The target is a putative pterin-4-alpha-carbinolamine dehydratase from Archaea.

Target sequence: MENASVAEAVRRLASGKCVTCNDAKPFTVAEASERLKDLPGWVLQSGSIQKEFRFKSYLAGLDFADSLGKIAELENHHPDLFIGWRRVKVVLSTHAIRGLSQNDFVMAAKSELEYSKYEDSMRR

Starting binder sequence: GYNNNKTTIYEYVRPWEGEELSDEERKQLVKEAKEGIDIVIKKGYKVVEYLDLGDNEFEVIFLR

The predicted pose of the binder on its target:
Amino acid sequence: MENASVAEAVRRLASGKCVTCNDAKPFTVAEASERLKDLPGWVLQSGSIQKEFRFKSYLAGLDFADSLGKIAELENHHPDLFIGWRRVKVVLSTHAIRGLSQNDFVMAAKSELEYSKYEDSMRR
Amino acid sequence: GYNNNKTTIYEYVRPWEGEELSDEERKQLVKEAKEGIDIVIKKGYKVVEYLDLGDNEFEVIFLR
């Protein structure tokens, strides 16, 4: 995890809840870019945000993806997950508004918290 | 996601663009991926597409 202030920002953002946003305006590029300052390694691409996470085994990546799937069910906001060899790319957008909502950033932060469990195991 | 009401998993059993794998790493990838498909199915995902790409490469799409 990055420095302490970035870790605190991620924890604060991840404590949020995904809410129905069918009528929300999508974030502008400027608004999304500002929010990405709290999410190191995430990039804005064509109306979505995404990050590739690395693991020491293929199965660790699958386990991470499943954990995110369970979180997504609880929040009713679901990512696309791309599983390669010892890598998982998480892609988030809000299809109802054809762009980015706060939900996407909340889910990105929750992904970061979940990944921290695997960063520790990679040090073993 | 493909549908914000469902998680879509795209599994790629091949080197990603720009990834360089040795022959031994490719063998390990195939072994781990075979185990992984069974695990994802046991976790309740359904295979909706399987694309055989030849040379022990394939692409699987799962939905839950």

All structures and binding outcomes here are computed predictions, with nothing measured in the laboratory.

## Mutant 1: Tyr12

In the starting binder, the first parent, Tyr12 lies against target Phe82 and pairs its strand backbone with target Ile83. What does asparagine in place of Tyr12 do?

Prediction: Binding is predicted to weaken, so the parent stays. No reliable binding pose emerges, leaving the new contacts unknown. Small, polar asparagine probably cannot cover Phe82 as an aromatic ring does.

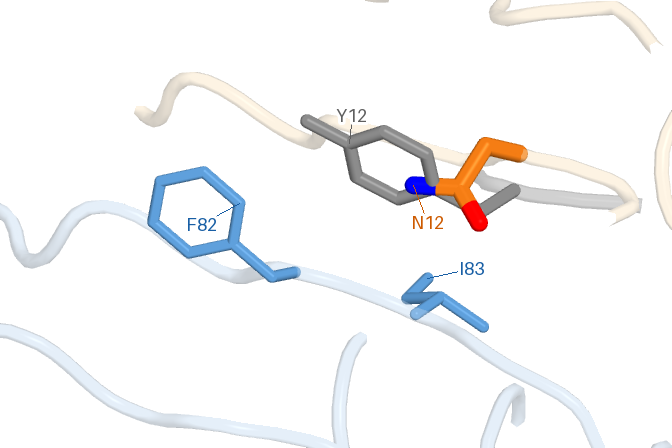
Asparagine (orange) in place of Tyr12 (gray), with target Phe82 and Ile83 in blue. Here and below, any dashes link polar atoms that lie close in one sampled model; the discussion ignores those that don't recur across predictions.

## Mutant 2: Tyr45

From a binder loop, Tyr45 only grazes target Ala65, Asp66 and Gly69. How does tryptophan in place of Tyr45 fare?

Prediction: It is predicted to strengthen binding and joins the parent. Trp45 rests on Asp66 and Gly69 and hydrogen-bonds to Asp66. The larger ring likely reaches the helix surface that glycine leaves open, while offering an NH to the acid.

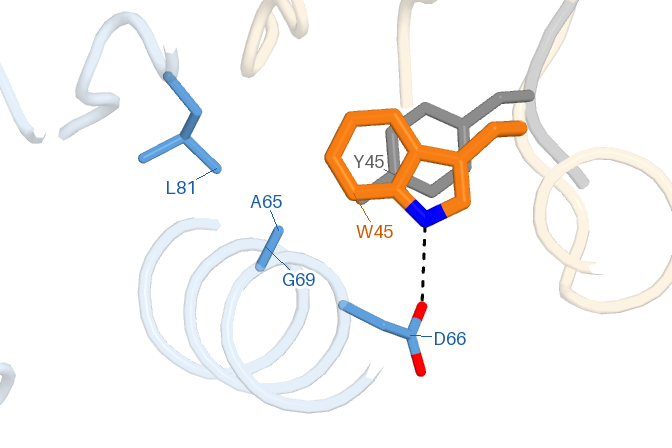
Tryptophan in place of Tyr45, with target Ala65, Asp66 and Gly69.

## Mutant 3: Glu32

On the binder's helix, Glu32 touches target Tyr58 and forms a salt bridge with target Arg86. What follows from aspartate in place of Glu32?

Prediction: This substitution is predicted to strengthen binding greatly and is carried forward. Asp32 keeps Tyr58 but loses the salt bridge. Elsewhere, charge pairs rearrange, with binder Arg64 trading target Asp66 for Glu73. These mixed changes do not explain so large a gain.

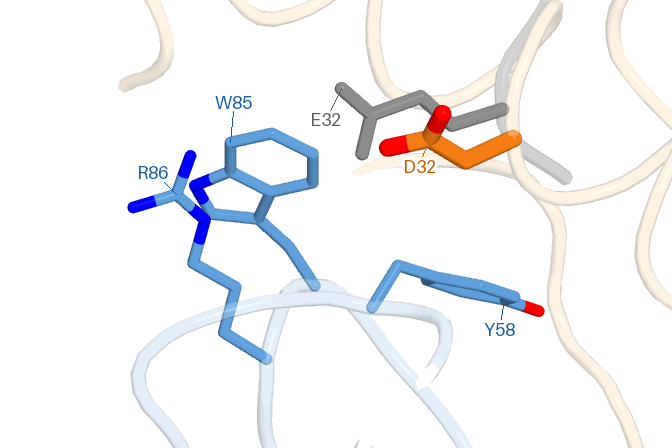
Aspartate in place of Glu32, with target Tyr58, Trp85 and Arg86.

## Mutant 4: Leu21

Binder Leu21, in the loop before the helix, leans on target Trp85. Does isoleucine in place of Leu21 matter?

Prediction: The swap is predicted to weaken binding sharply, and leucine stays. Ile21 still meets Trp85, so the contacts offer no clear cause. Branching nearer the backbone may strain the loop or spoil its fit against the ring.

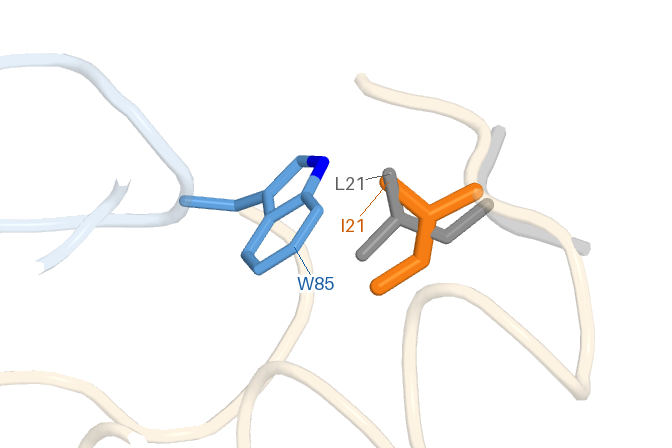
Isoleucine in place of Leu21, with target Trp85.

## Mutant 5: Glu11

Glu11, on the binder's first strand, touches and hydrogen-bonds to target Tyr58. What happens with leucine in place of Glu11?

Prediction: Leucine is predicted to strengthen binding, making this mutant the parent. It gives up the hydrogen bond but nestles among target Tyr58, Leu62 and Ile83. This largely nonpolar patch probably suits a hydrocarbon better than a charge, which is costly to remove from water.

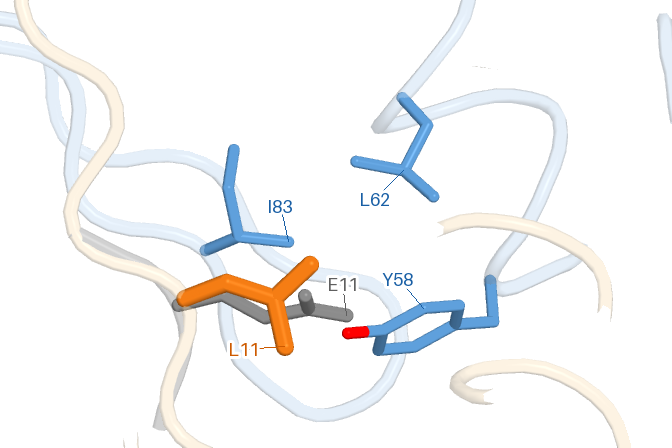
Leucine in place of Glu11, with target Tyr58, Leu62 and Ile83.

## Mutant 6: Trp16

The binder's loop residue Trp16 spreads across target Glu52, Phe82, Ile83, Gly84 and Arg87. What is the effect of tyrosine in place of Trp16?

Prediction: Binding is predicted to weaken, so tryptophan remains. Tyr16 gains a hydrogen bond to Glu52 but touches only Glu52 and Arg87. The new bond apparently cannot repay the lost cover over the target's strand.

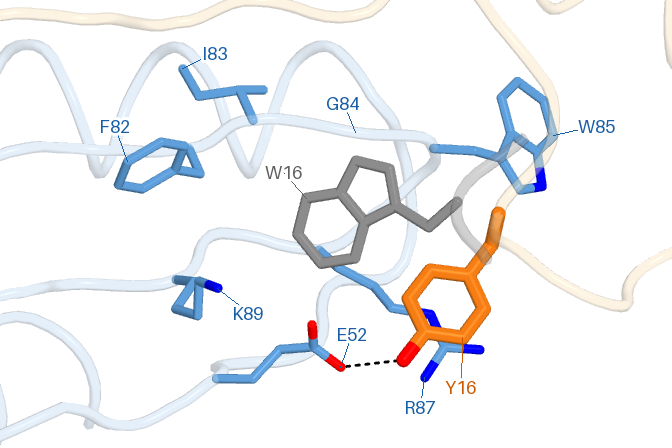
Tyrosine in place of Trp16, with target Glu52, Phe82, Ile83, Gly84 and Arg87.

## Mutant 7: Asn4

In the binder's opening loop, Asn4 sits against target His95 and hydrogen-bonds to it. How does proline in place of Asn4 compare?

Prediction: Predicted binding is about the same, and the parent is kept. Pro4 touches His95 without the hydrogen bond, suggesting that this bond contributes little.

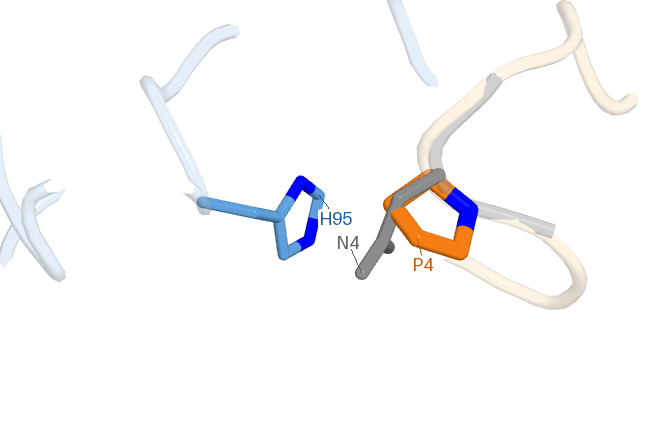
Proline in place of Asn4, with target His95.

## Mutant 8: Thr8

The backbone of binder Thr8 hydrogen-bonds to that of target Leu81, strand to strand. What does isoleucine in place of Thr8 change?

Prediction: Little change in binding is expected, so threonine stays. Ile8 makes the same backbone bond, which probably matters more here than whether the side chain is polar.

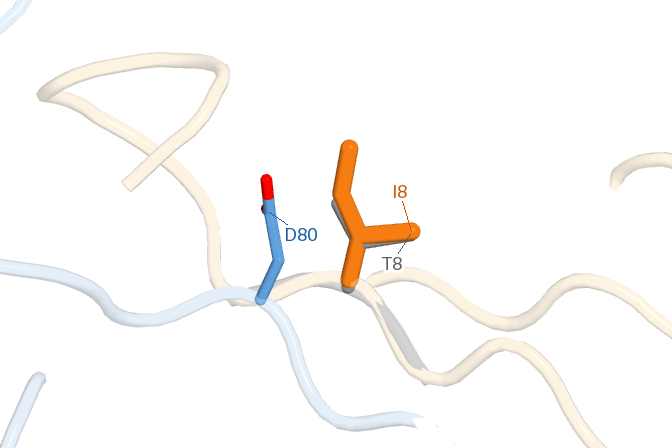
Isoleucine in place of Thr8, with target Asp80.

## Mutant 9: Val40

Val40, on the binder's helix, contacts target Leu62. What comes of leucine in place of Val40?

Prediction: The substitution is predicted to strengthen binding and is retained. Leu40 also meets Leu62, perhaps more snugly with its longer reach. Small shifts elsewhere may contribute: binder Asp32 reaches target Leu59, and the backbone of binder Tyr12 hydrogen-bonds to target Tyr58.

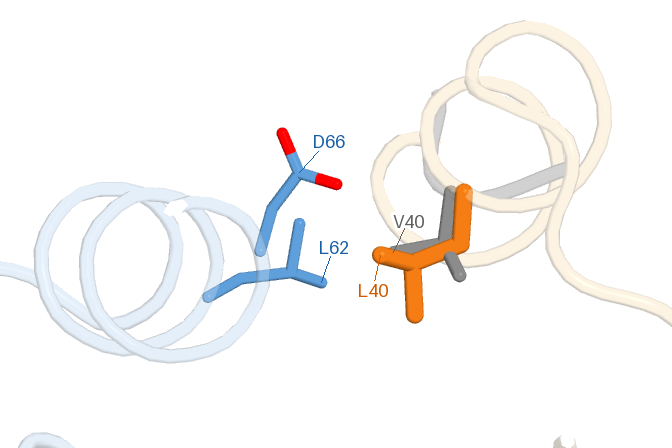
Leucine in place of Val40, with target Leu62 and Asp66.

## Mutant 10: Tyr10

Binder Tyr10 lies over target Asp80 and Phe82, while its backbone pairs with target Leu81 and Ile83. How does histidine in place of Tyr10 perform?

Prediction: Binding is predicted to hold roughly steady, and the parent stands. His10 loses Asp80 but keeps Phe82 and the backbone pairing, which seem to be enough.

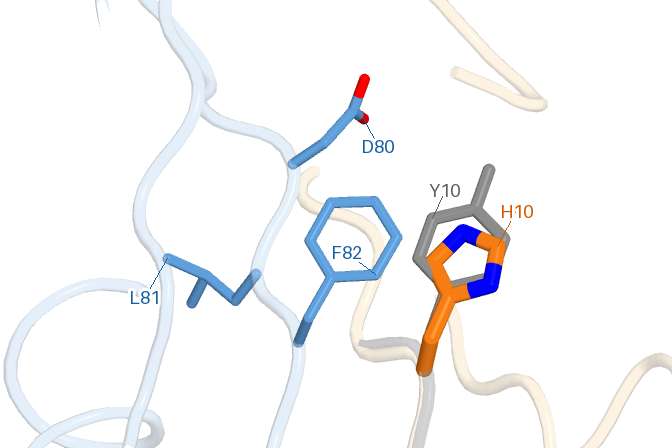
Histidine in place of Tyr10, with target Asp80, Leu81 and Phe82.

## Mutant 11: Ile9

From the binder's first strand, Ile9 tucks against target Ala65, Leu81 and Ile83. What about methionine in place of Ile9?

Prediction: The two are about equal in predicted binding, so isoleucine remains. Met9 reaches the same partners, suggesting that this nonpolar site accepts either shape.

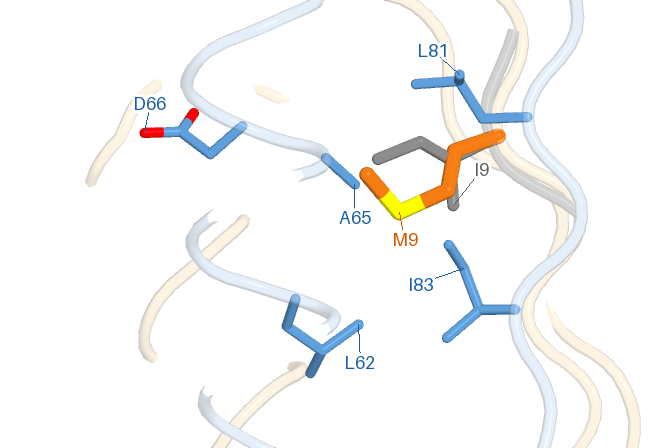
Methionine in place of Ile9, with target Ala65, Leu81 and Ile83.

## Mutant 12: Val13

Farther along that binder strand, Val13 just brushes target Tyr58. Does alanine in place of Val13 make a difference?

Prediction: Alanine is predicted to strengthen binding and passes into the parent. It too hardly reaches Tyr58, so its own contacts leave the gain unexplained. A smaller side chain may let the binder settle differently, as binder Ile39 gains target Leu62 and binder Leu11 leaves Tyr58.

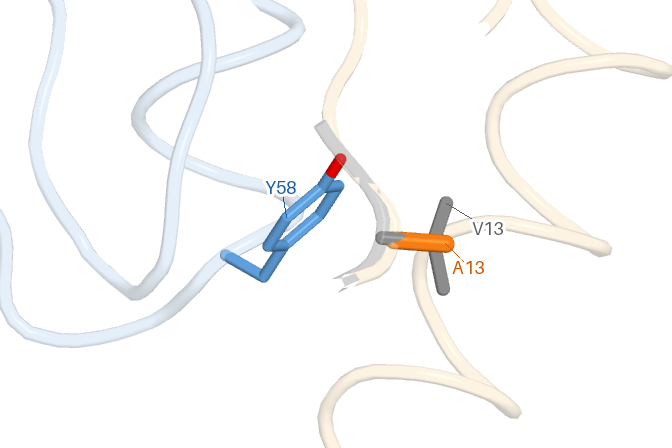
Alanine in place of Val13, with target Tyr58.

## Mutant 13: Ile39

Ile39, on the binder's helix, now rests on target Leu62. What does valine in place of Ile39 do?

Prediction: Modelled binding scarcely moves, and isoleucine is kept. Val39 still touches Leu62, so the extra carbon appears dispensable.

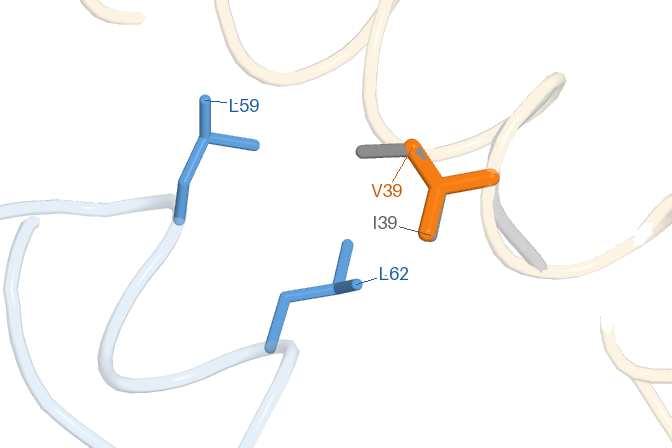
Valine in place of Ile39, with target Leu59 and Leu62.

## Mutant 14: Tyr10

The parent's Tyr10 still covers target Asp80 and Phe82. What happens with phenylalanine in place of Tyr10?

Prediction: No real change in binding is predicted, and tyrosine stays. Phe10 preserves both contacts and the backbone pairing. Together with the histidine result, this implies that a ring serves here without tyrosine's hydroxyl.

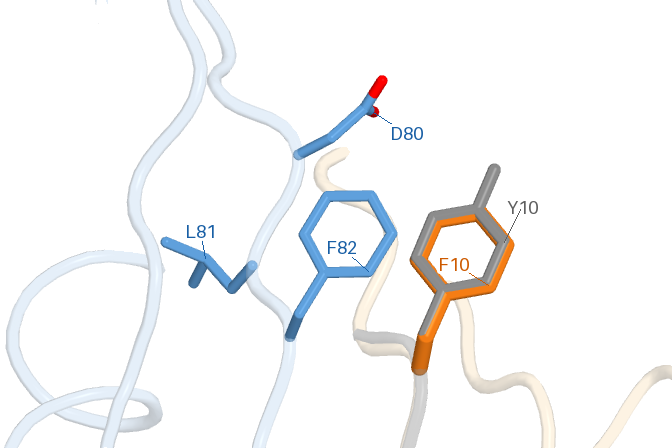
Phenylalanine in place of Tyr10, with target Asp80, Leu81 and Phe82.

## Mutant 15: Leu40

The parent's Leu40 meets target Leu62, helix against helix. How does tryptophan in place of Leu40 fare?

Prediction: Tryptophan is predicted to weaken binding and is dropped. It touches target Leu62, Ala65 and Ile83, but binder Ile9 loses Ala65, and the binder's opening loop loses hydrogen bonds to target His95. The bulky ring may crowd a space that valine underfills and leucine fits.

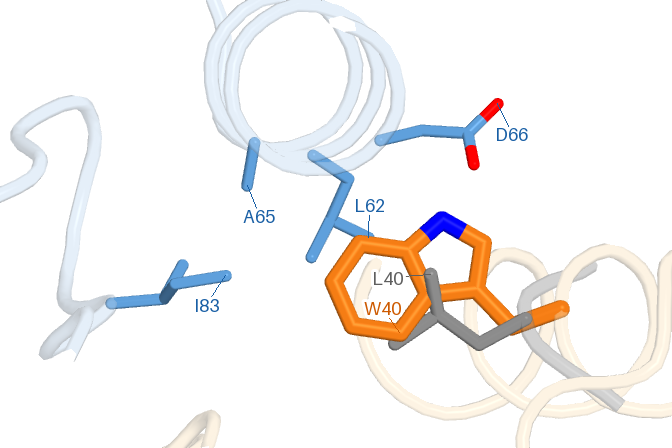
Tryptophan in place of Leu40, with target Leu62, Ala65 and Ile83.

## Mutant 16: Gly1

At the binder's tip, the Gly1 backbone hydrogen-bonds to target Asp80 and His95. What follows from histidine in place of Gly1?

Prediction: Binding is expected to stay much the same, so glycine remains. His1 hydrogen-bonds to Asp80 and lies against His95. A flexible chain end can probably exchange such contacts at little cost or benefit.

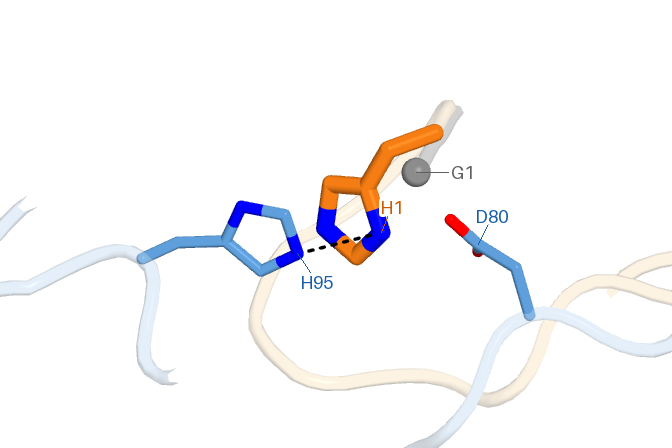
Histidine in place of Gly1, with target Asp80 and His95.

## Mutant 17: Asn5

Binder Asn5, also in the opening loop, hydrogen-bonds through its backbone to target His78. Does serine in place of Asn5 matter?

Prediction: Computed binding is essentially unchanged, as is the parent. Ser5 keeps the bond, presumably because it needs no particular side chain, while neighboring loop bonds reshuffle.

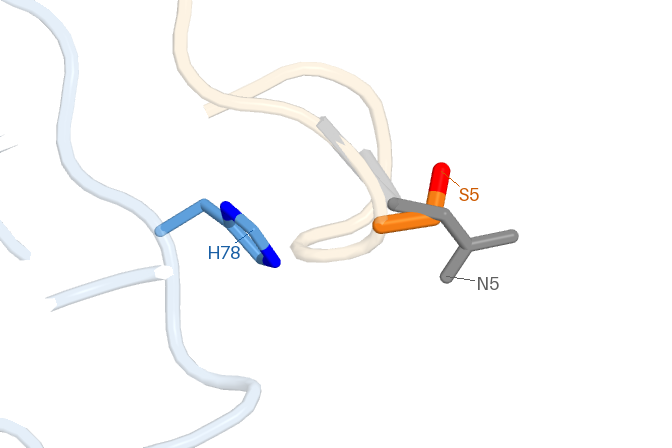
Serine in place of Asn5, with target His78.

## Mutant 18: Ile39

Back on the binder's helix, Ile39 contacts target Leu62. How does leucine in place of Ile39 compare?

Prediction: Predicted binding stays about level, and isoleucine is retained. Leu39 only skims target Leu59 and Leu62. Since valine is also tolerated, close packing here seems to matter little.

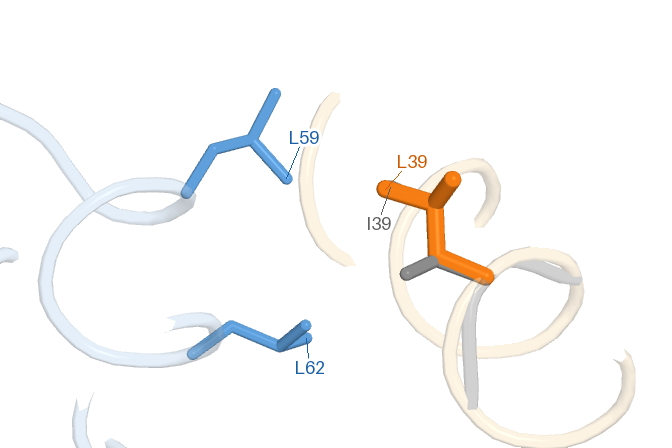
Leucine in place of Ile39, with target Leu59 and Leu62.

## What the target wants

The best design has leucine in place of Glu11, alanine in place of Val13, aspartate in place of Glu32, leucine in place of Val40 and tryptophan in place of Tyr45. Together, these are predicted to strengthen binding greatly over the start.

Final binder sequence: GYNNNKTTIYLYARPWEGEELSDEERKQLVKDAKEGIDILIKKGWKVVEYLDLGDNEFEVIFLR

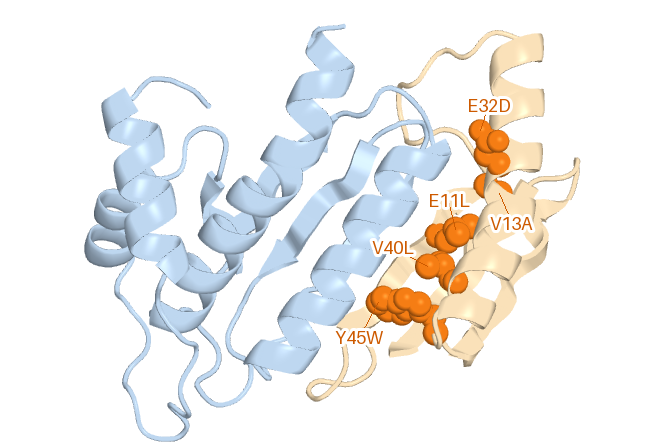
The final complex, with the target pale blue, the binder pale orange and side chains that differ from the start as orange spheres.

The predictions favor a binder strand whose positions 8, 10 and 12 pair with the backbone of target Leu81 and Ile83. Along it, binder position 9 takes either nonpolar residue tried, 10 takes several rings, and 12 favors tyrosine against target Phe82. Leucine is preferred at binder position 11 and alanine at 13, though neither packs closely on the target in the final model.

Around that strand, the predictions favor broad tryptophan rings at binder position 16, over target Phe82 and Gly84, and at 45, by target Asp66 and Gly69. Leucine suits binder position 21, against target Trp85, and 40, against target Leu62. The shorter acid, aspartate, is strongly favored at binder position 32, for unclear reasons.

The binder substitutions to avoid, on these predictions, are those that shrink the aromatics at 12 or 16, put isoleucine at 21, or bring tryptophan's bulk to 40. Those tried at 1, 4, 5, 8 and 39 make little difference.